The starting design was a minibinder, a small protein of 73 residues. It sat with three of its strands against the target, CDP-paratose 2-epimerase from bacteria (the stretch used here may be one domain of it). Everything below, structures and changes in binding alike, was predicted by computation, not measured.

Target sequence: MKIIITGGQGFLGQRLAKTLLKQTALPIEELVLIDVVKPVAPNNDPRVRCIEMDLRNPQGLEQIITEKTTALFHLAAIVSSHAEQDPDLGYEINFLATRHLLEVCRRTNPNIRFIFQLARRVWWGIASGD
Starting binder sequence: EEEERRIRFHMFLAESEEELERMERMRDRLREEAEEVEEDDEDVVVARKGNVLFLFFPLPDGSLLLIIIEIEN

Modelled complex:
Amino acid sequence: MKIIITGGQGFLGQRLAKTLLKQTALPIEELVLIDVVKPVAPNNDPRVRCIEMDLRNPQGLEQIITEKTTALFHLAAIVSSHAEQDPDLGYEINFLATRHLLEVCRRTNPNIRFIFQLARRVWWGIASGD
Amino acid sequence: EEEERRIRFHMFLAESEEELERMERMRDRLREEAEEVEEDDEDVVVARKGNVLFLFFPLPDGSLLLIIIEIEN
Repeated sequence: MKIIITGGQGFLGQRLAKTLLKQTALPIEELVLIDVVKPVAPNNDPRVRCIEMDLRNPQGLEQIITEKTTALFHLAAIVSSHAEQDPDLGYEINFLATRHLLEVCRRTNPNIRFIFQLARRVWWGIASGD
Repeated sequence: EEEERRIRFHMFLAESEEELERMERMRDRLREEAEEVEEDDEDVVVARKGNVLFLFFPLPDGSLLLIIIEIEN
């Protein structure tokens, strides 16, 4: 399976990648980390590909998100705490970048598992089944 | 029978104290009841129950992120 993680050099992205790579039940062949700062491969794992990219001005996404991609974890949108760092601008930029990612996925792999923050009500519905 | 396993991913971020408390209770229950449980130095909890993996990631603001991975045979 091929997995893509945006925000891959961030706190959560690094922990998620490291944890997934340890799971022997997951047949991971490639894990792509994307961030505005070139990510570091956890434990220099040879399955990890690190890409420096600004998702607000992306280049080559269609070569990265392919029909082979099983799942994309969009963590770059999970950046802000309640801290007062221009939440309106950050929200709108993240929305536009997220929309672009989804449009690329629709063209290249409409069956991709796109994992993004879920609403509270959806959380309970998913946990209890379909 | 499919040879390719179907894998489902779910991600939940606790957005309130009530959601956090529920997620913490789920984590604590899985620590006691799951077939396999791993915890690392960063307090990430990985619990396996049947064909389901539960990954609990503590966040710097005190919240908790839950990722559920379902591996269908």

The binder's first strand ran along a patch of target strands. There Ile7 lay on the target's Met1, Phe9 sat among Ala71, Phe73, Arg113 and Ile115, and Met11 reached Leu75, Ile115, Phe116 and Gln117. Its fourth and fifth strands covered a target helix, with Phe57 against Leu12, Arg15, Leu16 and Thr19, and Leu65 on Leu12. Farther along, Ile69 and Ile71 met the target's Leu26. Two charged features stood out: the binder's Glu42 formed a salt bridge with the target's Arg15, and its Arg6 lay near Arg113, like charge beside like. This design was the first incumbent, and each mutant was judged against the incumbent of its moment.

The first mutant joined Arg6→Gln + Leu13→Ile. Arg6 was the residue facing Arg113, and Leu13 had rested on the target's Gln117. The likely effect of the pair was that predicted binding got neither stronger nor weaker, so the incumbent stayed. Gln6 only grazed Arg113, while Ile13 brushed Leu118, Ala119 and Arg120. Easing the charge clash was perhaps too small a change to show.

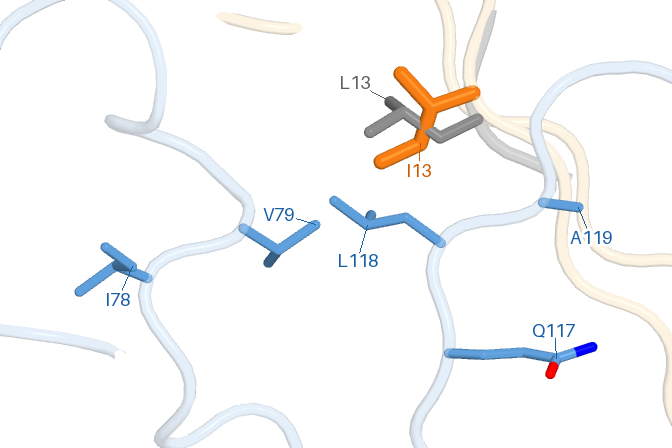
Close-up of Leu13→Ile near the target's Gln117, Leu118 and Ala119, with the old side chain gray, the new one orange and the target's residues blue. Only one of the repeated predictions is pictured each time, with dashes for its possible hydrogen bonds; the text goes by what most predictions agree on, which may be fewer bonds.

The next mutant carried Arg6→Asp + Glu42→Tyr + Pro58→Tyr. Besides its salt bridge, Glu42 made a backbone hydrogen bond to Arg15, as did Pro58. In simulations of the complex, this variant was predicted to bind about as favorably as the incumbent, which was kept. Asp6 gained a salt bridge with Arg113, but Tyr42 lost touch with the target and Tyr58 merely skimmed Phe11. An ionic contact won at one site may have offset the one lost at the other.

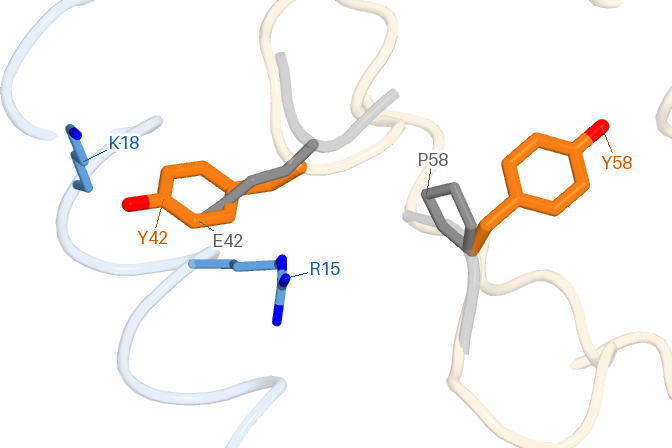
Close-up of Glu42→Tyr and Pro58→Tyr, with the target's Arg15 and Lys18.

Then came Phe9→Asn + Leu13→Tyr. Phe9 filled the patch formed by Ala71, Phe73, Arg113 and Ile115; Leu13 lay on Gln117. Our model estimated that the pair diminished binding, and the incumbent stood. Asn9 touched nothing on the target, Tyr13 only skimmed Gln117 and Trp123, and the binder shifted, costing Ile69 its contact with Leu26. A small polar side chain was probably a poor substitute in a largely greasy patch, though Tyr13's share cannot be separated.

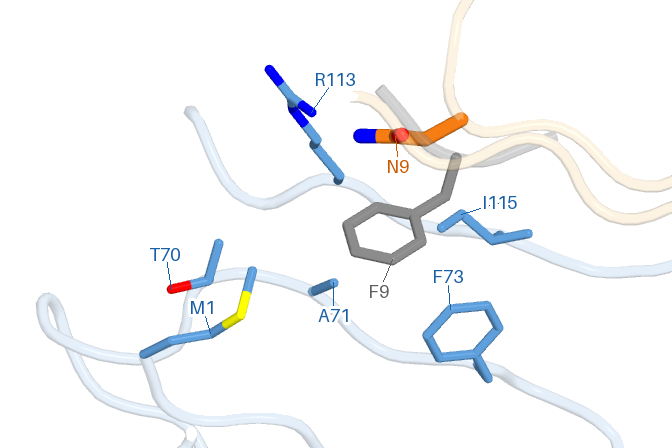
Close-up of Phe9→Asn, with the target's Ala71, Phe73, Arg113 and Ile115 among the residues drawn.

Another mutant combined Met11→Trp + Pro60→Phe. Met11 touched Leu75, Ile115, Phe116 and Gln117, and Pro60 sat on Phe11 of the target helix. The modelled complex associated less readily than the incumbent's, so the mutations were dropped. Phe60 kept Phe11, and Trp11 met Phe73, Leu75 and Ile115 but gave up Phe116 and Gln117. The unchanged Phe9 also lost Arg113 and Ile115. Tryptophan's bulk may have crowded its neighbors.

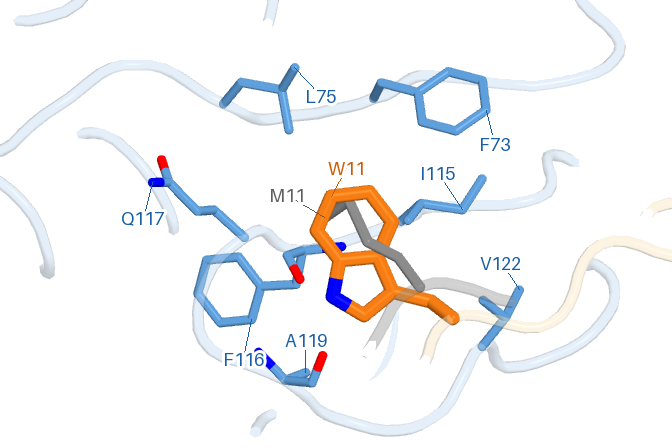
Close-up of Met11→Trp, with the target's Phe73, Leu75, Ile115 and Phe116 among the residues drawn.

Glu42→Asp + Leu65→Val followed. Glu42 held Arg15 by a salt bridge and a backbone hydrogen bond, and Leu65 rested on Leu12. The likely effect of this pair was that predicted binding got much stronger, and the mutant became the new incumbent. Asp42 kept the salt bridge but not the backbone bond, Val65 stayed on Leu12, and the binder shifted, taking Arg6 away from Arg113. These contacts do not account for so large a gain, and neither mutation can claim it alone.

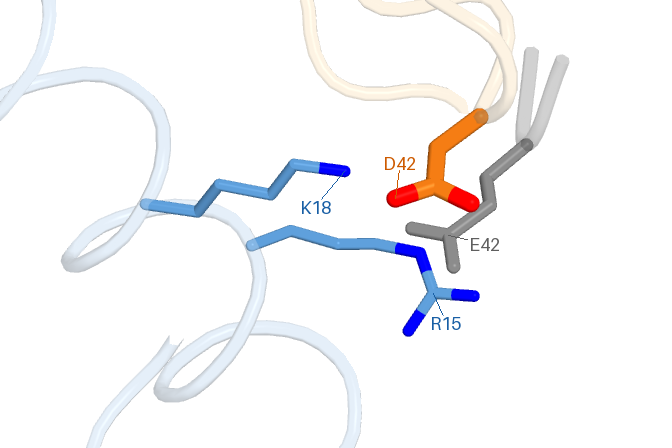
Close-up of Glu42→Asp, with the target's Arg15 and Lys18.

On that new background, a mutant carried Ile7→Glu + Met11→Glu + Pro60→Gln. Ile7 lay on Met1 and made a backbone hydrogen bond to Arg113; Met11 sat among Leu75, Ile78, Ile115 and Phe116; Pro60 touched Phe11. In simulations, this variant was predicted to bind far less favorably than the incumbent, which remained. Both new glutamates lost the target, the binder shifted, and Phe9 came away from Ala71, Phe73 and Arg113. Gln60 still touched Phe11. Charged side chains were likely ill suited to surroundings this hydrophobic.

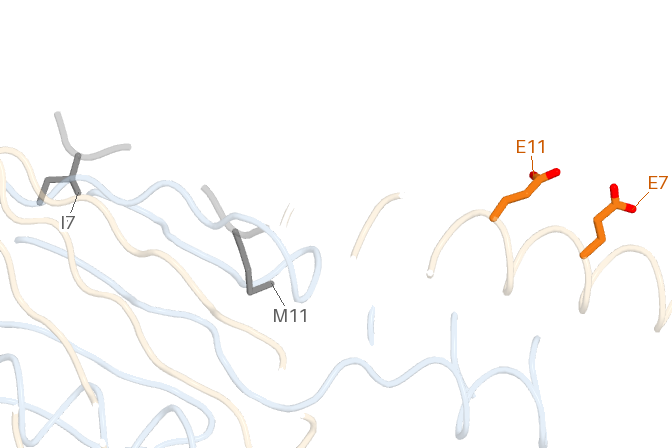
Close-up of Met11→Glu and Ile7→Glu, with the old binder laid onto the new pose and no target residue close enough to be drawn.

Phe9→Leu + Glu15→Asp was milder. Phe9 still occupied its patch, while Glu15 just brushed Gln117 and Ala119. Our model estimated that the pair did not appreciably change binding, and the incumbent stayed. Leu9 kept Phe73, Arg113 and Ile115 but not Ala71, and Asp15 formed a salt bridge with Arg120. Leucine, also greasy, probably served nearly as well as phenylalanine here.

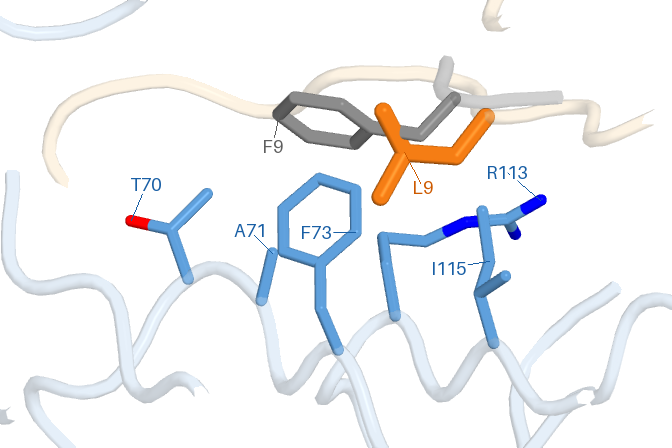
Close-up of Phe9→Leu, with the target's Thr70, Ala71, Phe73, Arg113 and Ile115.

The following mutant had Ile7→Leu + Leu59→Phe. Ile7 lay on Met1, and Leu59 on Phe11. The modelled complex associated less readily than the incumbent's, and the incumbent was retained. Leu7 preserved both the Met1 contact and the backbone bond to Arg113. Phe59 spread from Phe11 onto Leu12, while Val65 lost Leu12. The larger ring may have displaced that valine.

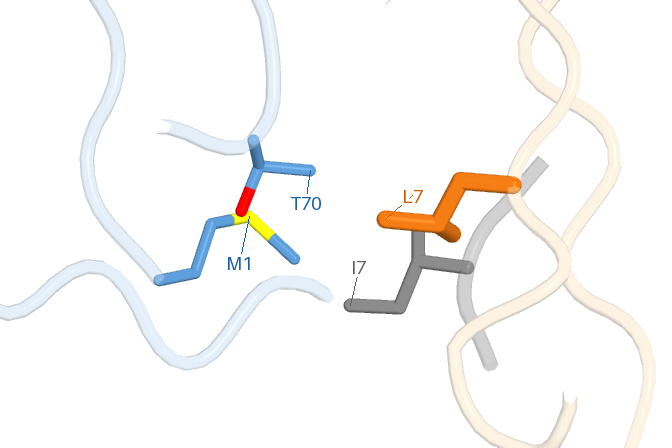
Close-up of Ile7→Leu, with the target's Met1 and Thr70.

Arg5→Phe + Glu15→Phe + Leu53→Gly came next. Arg5 had no contact with the target, Glu15 brushed Gln117 and Ala119, and Leu53 skimmed Gln23. The likely effect of the trio was that predicted binding got much weaker, so nothing was carried forward. Phe15 lay on Arg120, Phe5 grazed Ala25, and Gly53 touched nothing. The binder shifted, and its Asp40 formed a salt bridge with Lys22. Glycine has no side chain to offer, which may have contributed.

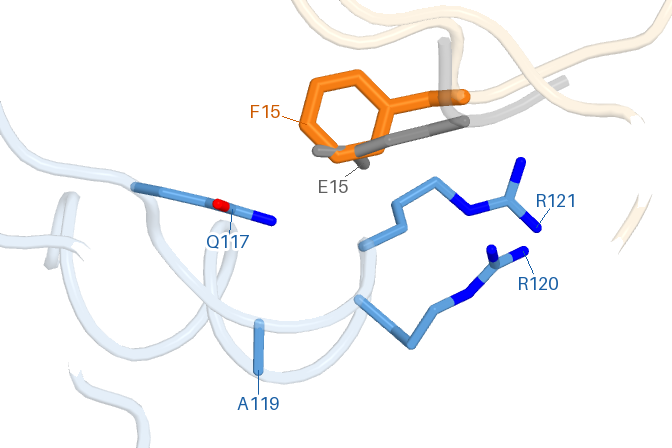
Close-up of Glu15→Phe, with the target's Gln117, Ala119, Arg120 and Arg121.

A further mutant joined Arg5→Val + Val44→His + Leu55→Ser. Arg5 was free of the target, Val44 skimmed Thr19, and Leu55 sat squarely on Thr19. In simulations, this variant was predicted to bind far less favorably than the incumbent, which stood. Ser55 and His44 only grazed the helix, Phe9 lost Arg113 and Ile67 lost Phe73. Glu15 gained a salt bridge with Arg120, without rescuing the prediction. Serine, small and polar, probably gave up useful hydrophobic cover.

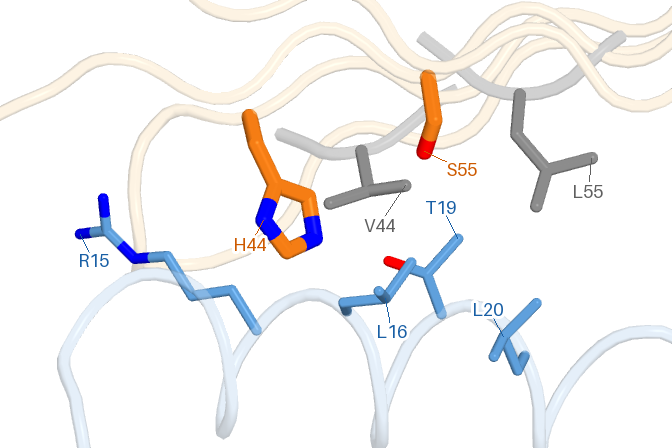
Close-up of Val44→His and Leu55→Ser, with the target's Arg15, Leu16, Thr19 and Leu20.

Leu13→Val + Val44→Ser + Pro60→Val was tried next. Leu13 made a backbone hydrogen bond to Gln117, Val44 skimmed Thr19, and Pro60 lay on Phe11. Our model estimated that the trio greatly diminished binding, and the incumbent was kept. Yet Val13 rested on Ile78 and Gln117, Val60 held Phe11, and Glu38 and Asp40 formed salt bridges with Lys22. Ser44 grazed Arg15, and the binder shifted. The contacts do not explain the size of the loss.

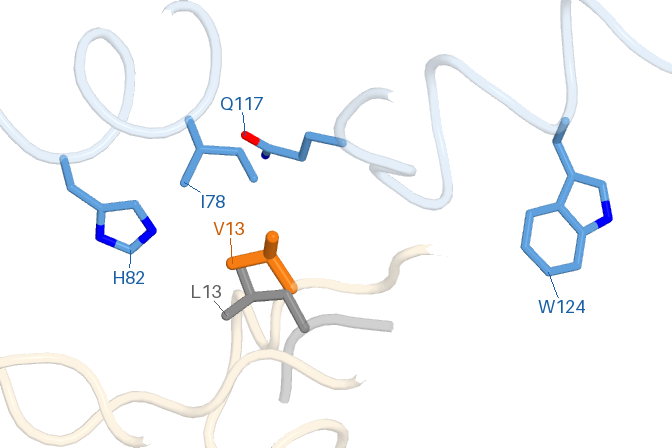
Close-up of Leu13→Val, with the target's Ile78, His82, Gln117 and Trp124.

With Asp42→Gly + Leu55→Phe, the residues replaced were the partner of Arg15 and the leucine on Thr19. The modelled complex associated less readily than the incumbent's, which remained in place. Gly42 touched nothing, while Phe55 covered Thr19, Leu20 and Gln23. Losing the negative charge opposite Arg15 may have mattered, but Tyr42 had lost it earlier with no predicted penalty, in a mutant that gained a salt bridge elsewhere.

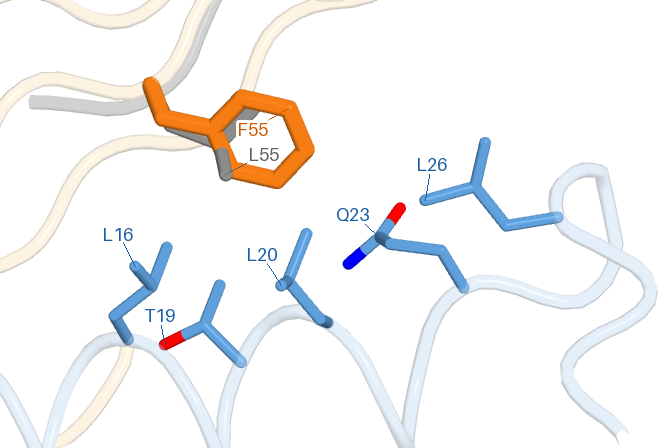
Close-up of Leu55→Phe, with the target's Leu16, Thr19, Leu20, Gln23 and Leu26.

Val46→Ser + Phe57→Val + Leu59→Gln altered the helix-facing side. Val46 skimmed Thr19 and Gln23, Phe57 covered Leu12, Arg15, Leu16 and Thr19, and Leu59 sat on Phe11. The likely effect was that predicted binding got much weaker, and the incumbent stood. Val57 reached only Phe11 and Leu12, Gln59 touched nothing, Ser46 grazed Thr19, and the binder shifted. Less hydrophobic surface over the helix is a plausible cause.

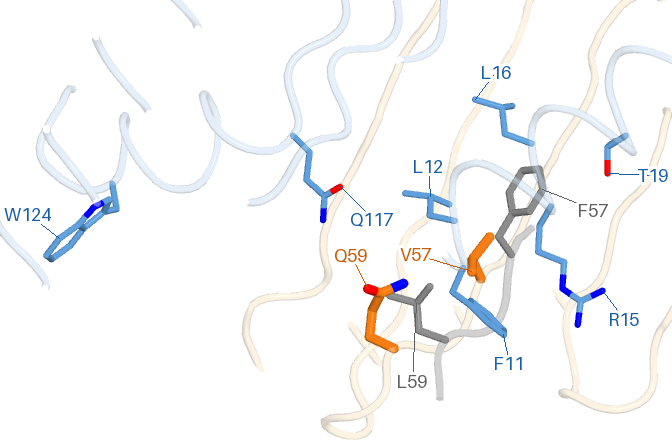
Close-up of Phe57→Val and Leu59→Gln, with the target's Phe11, Leu12, Arg15, Leu16 and Thr19 among the residues drawn.

Glu1→Met + Ile7→Tyr + Phe12→Asn was the next mutant. Glu1 had no contact with the target, Ile7 held Met1 and Arg113 as before, and Phe12 skimmed Gln117. In simulations, this variant was predicted to bind more favorably than the incumbent, and it took that place. Tyr7 kept Met1 and the backbone bond to Arg113 and added Leu26, which Leu53 now touched too. Glu15 gained a salt bridge with Arg120. Met1 and Asn12 of the binder made no contact. Tyrosine's larger aromatic surface may have helped, but the three mutations were not separated.

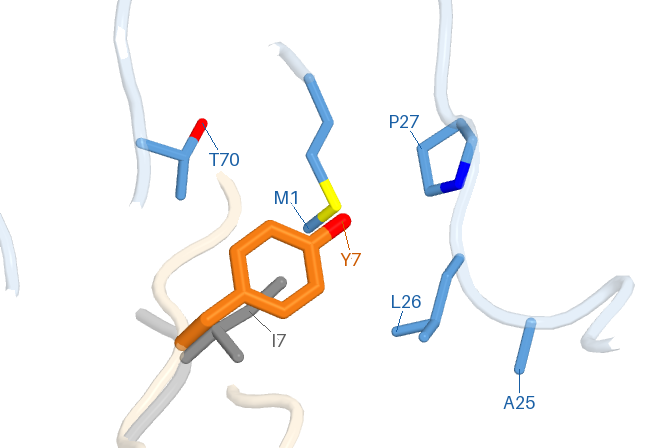
Close-up of Ile7→Tyr, with the target's Met1, Ala25, Leu26, Pro27 and Thr70.

Against this incumbent, a mutant carried Arg5→Lys + Glu15→Asp + Asp61→Asn. Arg5 grazed Ala25, Glu15 held Arg120 by its salt bridge, and Asp61 grazed Arg121. Our model estimated that the trio did not appreciably change binding, and the incumbent stayed. Asp15 only brushed Arg120, and the other two lost the target. These edge contacts probably contributed little.

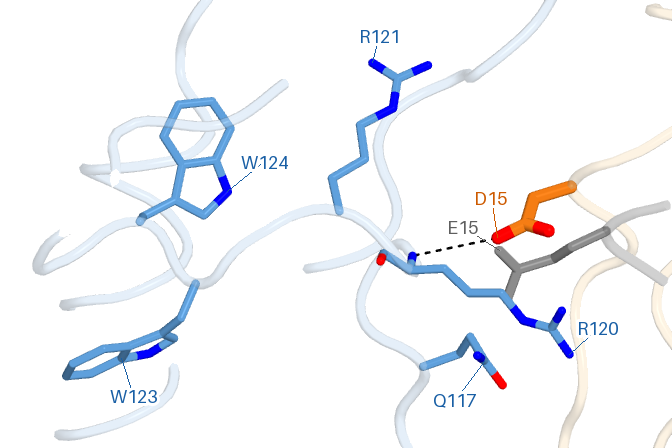
Close-up of Glu15→Asp, with the target's Gln117, Arg120, Arg121, Trp123 and Trp124.

Val46→Ile + Phe57→Tyr + Leu59→Phe returned to the helix. Val46 skimmed Thr19 and Gln23, Phe57 covered Leu12 through Thr19, and Leu59 lay on Phe11. The modelled complex associated far less readily than the incumbent's, so the incumbent was kept. Ile46 settled on Thr19, Tyr57 kept Leu12, Arg15 and Leu16 and hydrogen-bonded to Thr19, and Phe59 added Leu12. The contacts look no poorer; added bulk in a filled space is one possible reason.

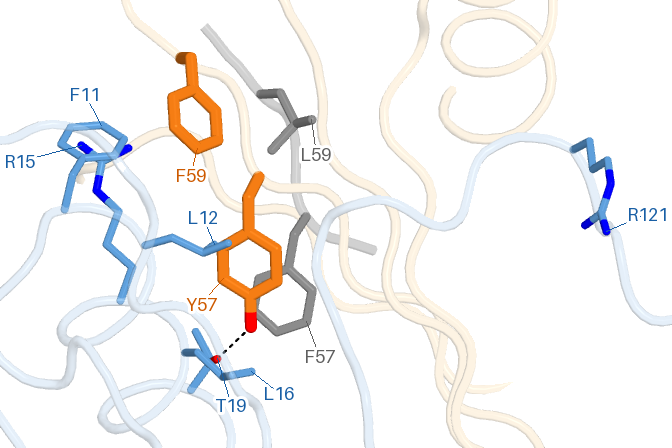
Close-up of Phe57→Tyr and Leu59→Phe, with the target's Phe11, Leu12, Arg15, Leu16 and Thr19 among the residues drawn.

The best design overall was therefore the mutant with Ile7→Tyr, built on the one with Glu42→Asp. It differed from the start by Glu1→Met + Ile7→Tyr + Phe12→Asn + Glu42→Asp + Leu65→Val, and its predicted binding was far stronger.

Final binder sequence: MEEERRYRFHMNLAESEEELERMERMRDRLREEAEEVEEDDDDVVVARKGNVLFLFFPLPDGSLVLIIIEIEN

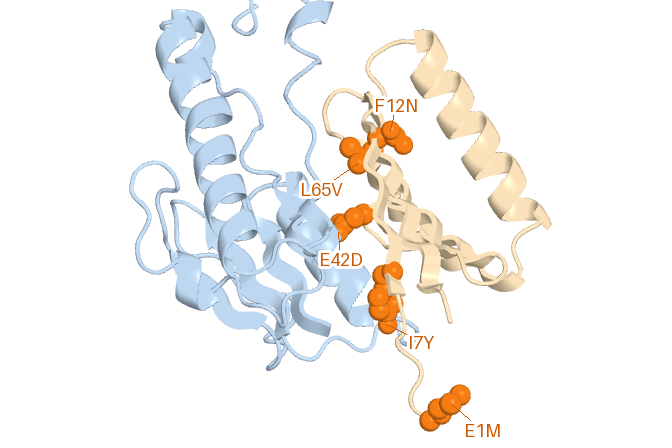
The whole final complex, with the target pale blue, the binder pale orange and the side chains that differ from the start as orange spheres.

What did this target want, as far as the predictions go? Along its strand patch they favored hydrophobic side chains: tyrosine or isoleucine at binder position 7, phenylalanine or leucine at 9, and methionine at 11. Glutamate at 7 and 11, asparagine at 9 and tryptophan at 11 all appeared in losing mutants. Over the helix, they favored Leu55, Phe57 and Leu59, with Val65 beside them; smaller, more polar or bulkier replacements at 55, 57 and 59 all came in mutants that lost. Opposite Arg15, aspartate at 42 belonged to the strongest gain, though it arrived with Val65. Near Arg120, glutamate and aspartate at 15 seemed interchangeable, and relieving the like charge at position 6 brought no predicted gain. Since every mutant combined mutations, these remain preferences, not isolated effects. The safest course the predictions favor is to keep the greasy core at its present size, keep an acid facing Arg15, and avoid placing charge or small polar groups in the hydrophobic patches.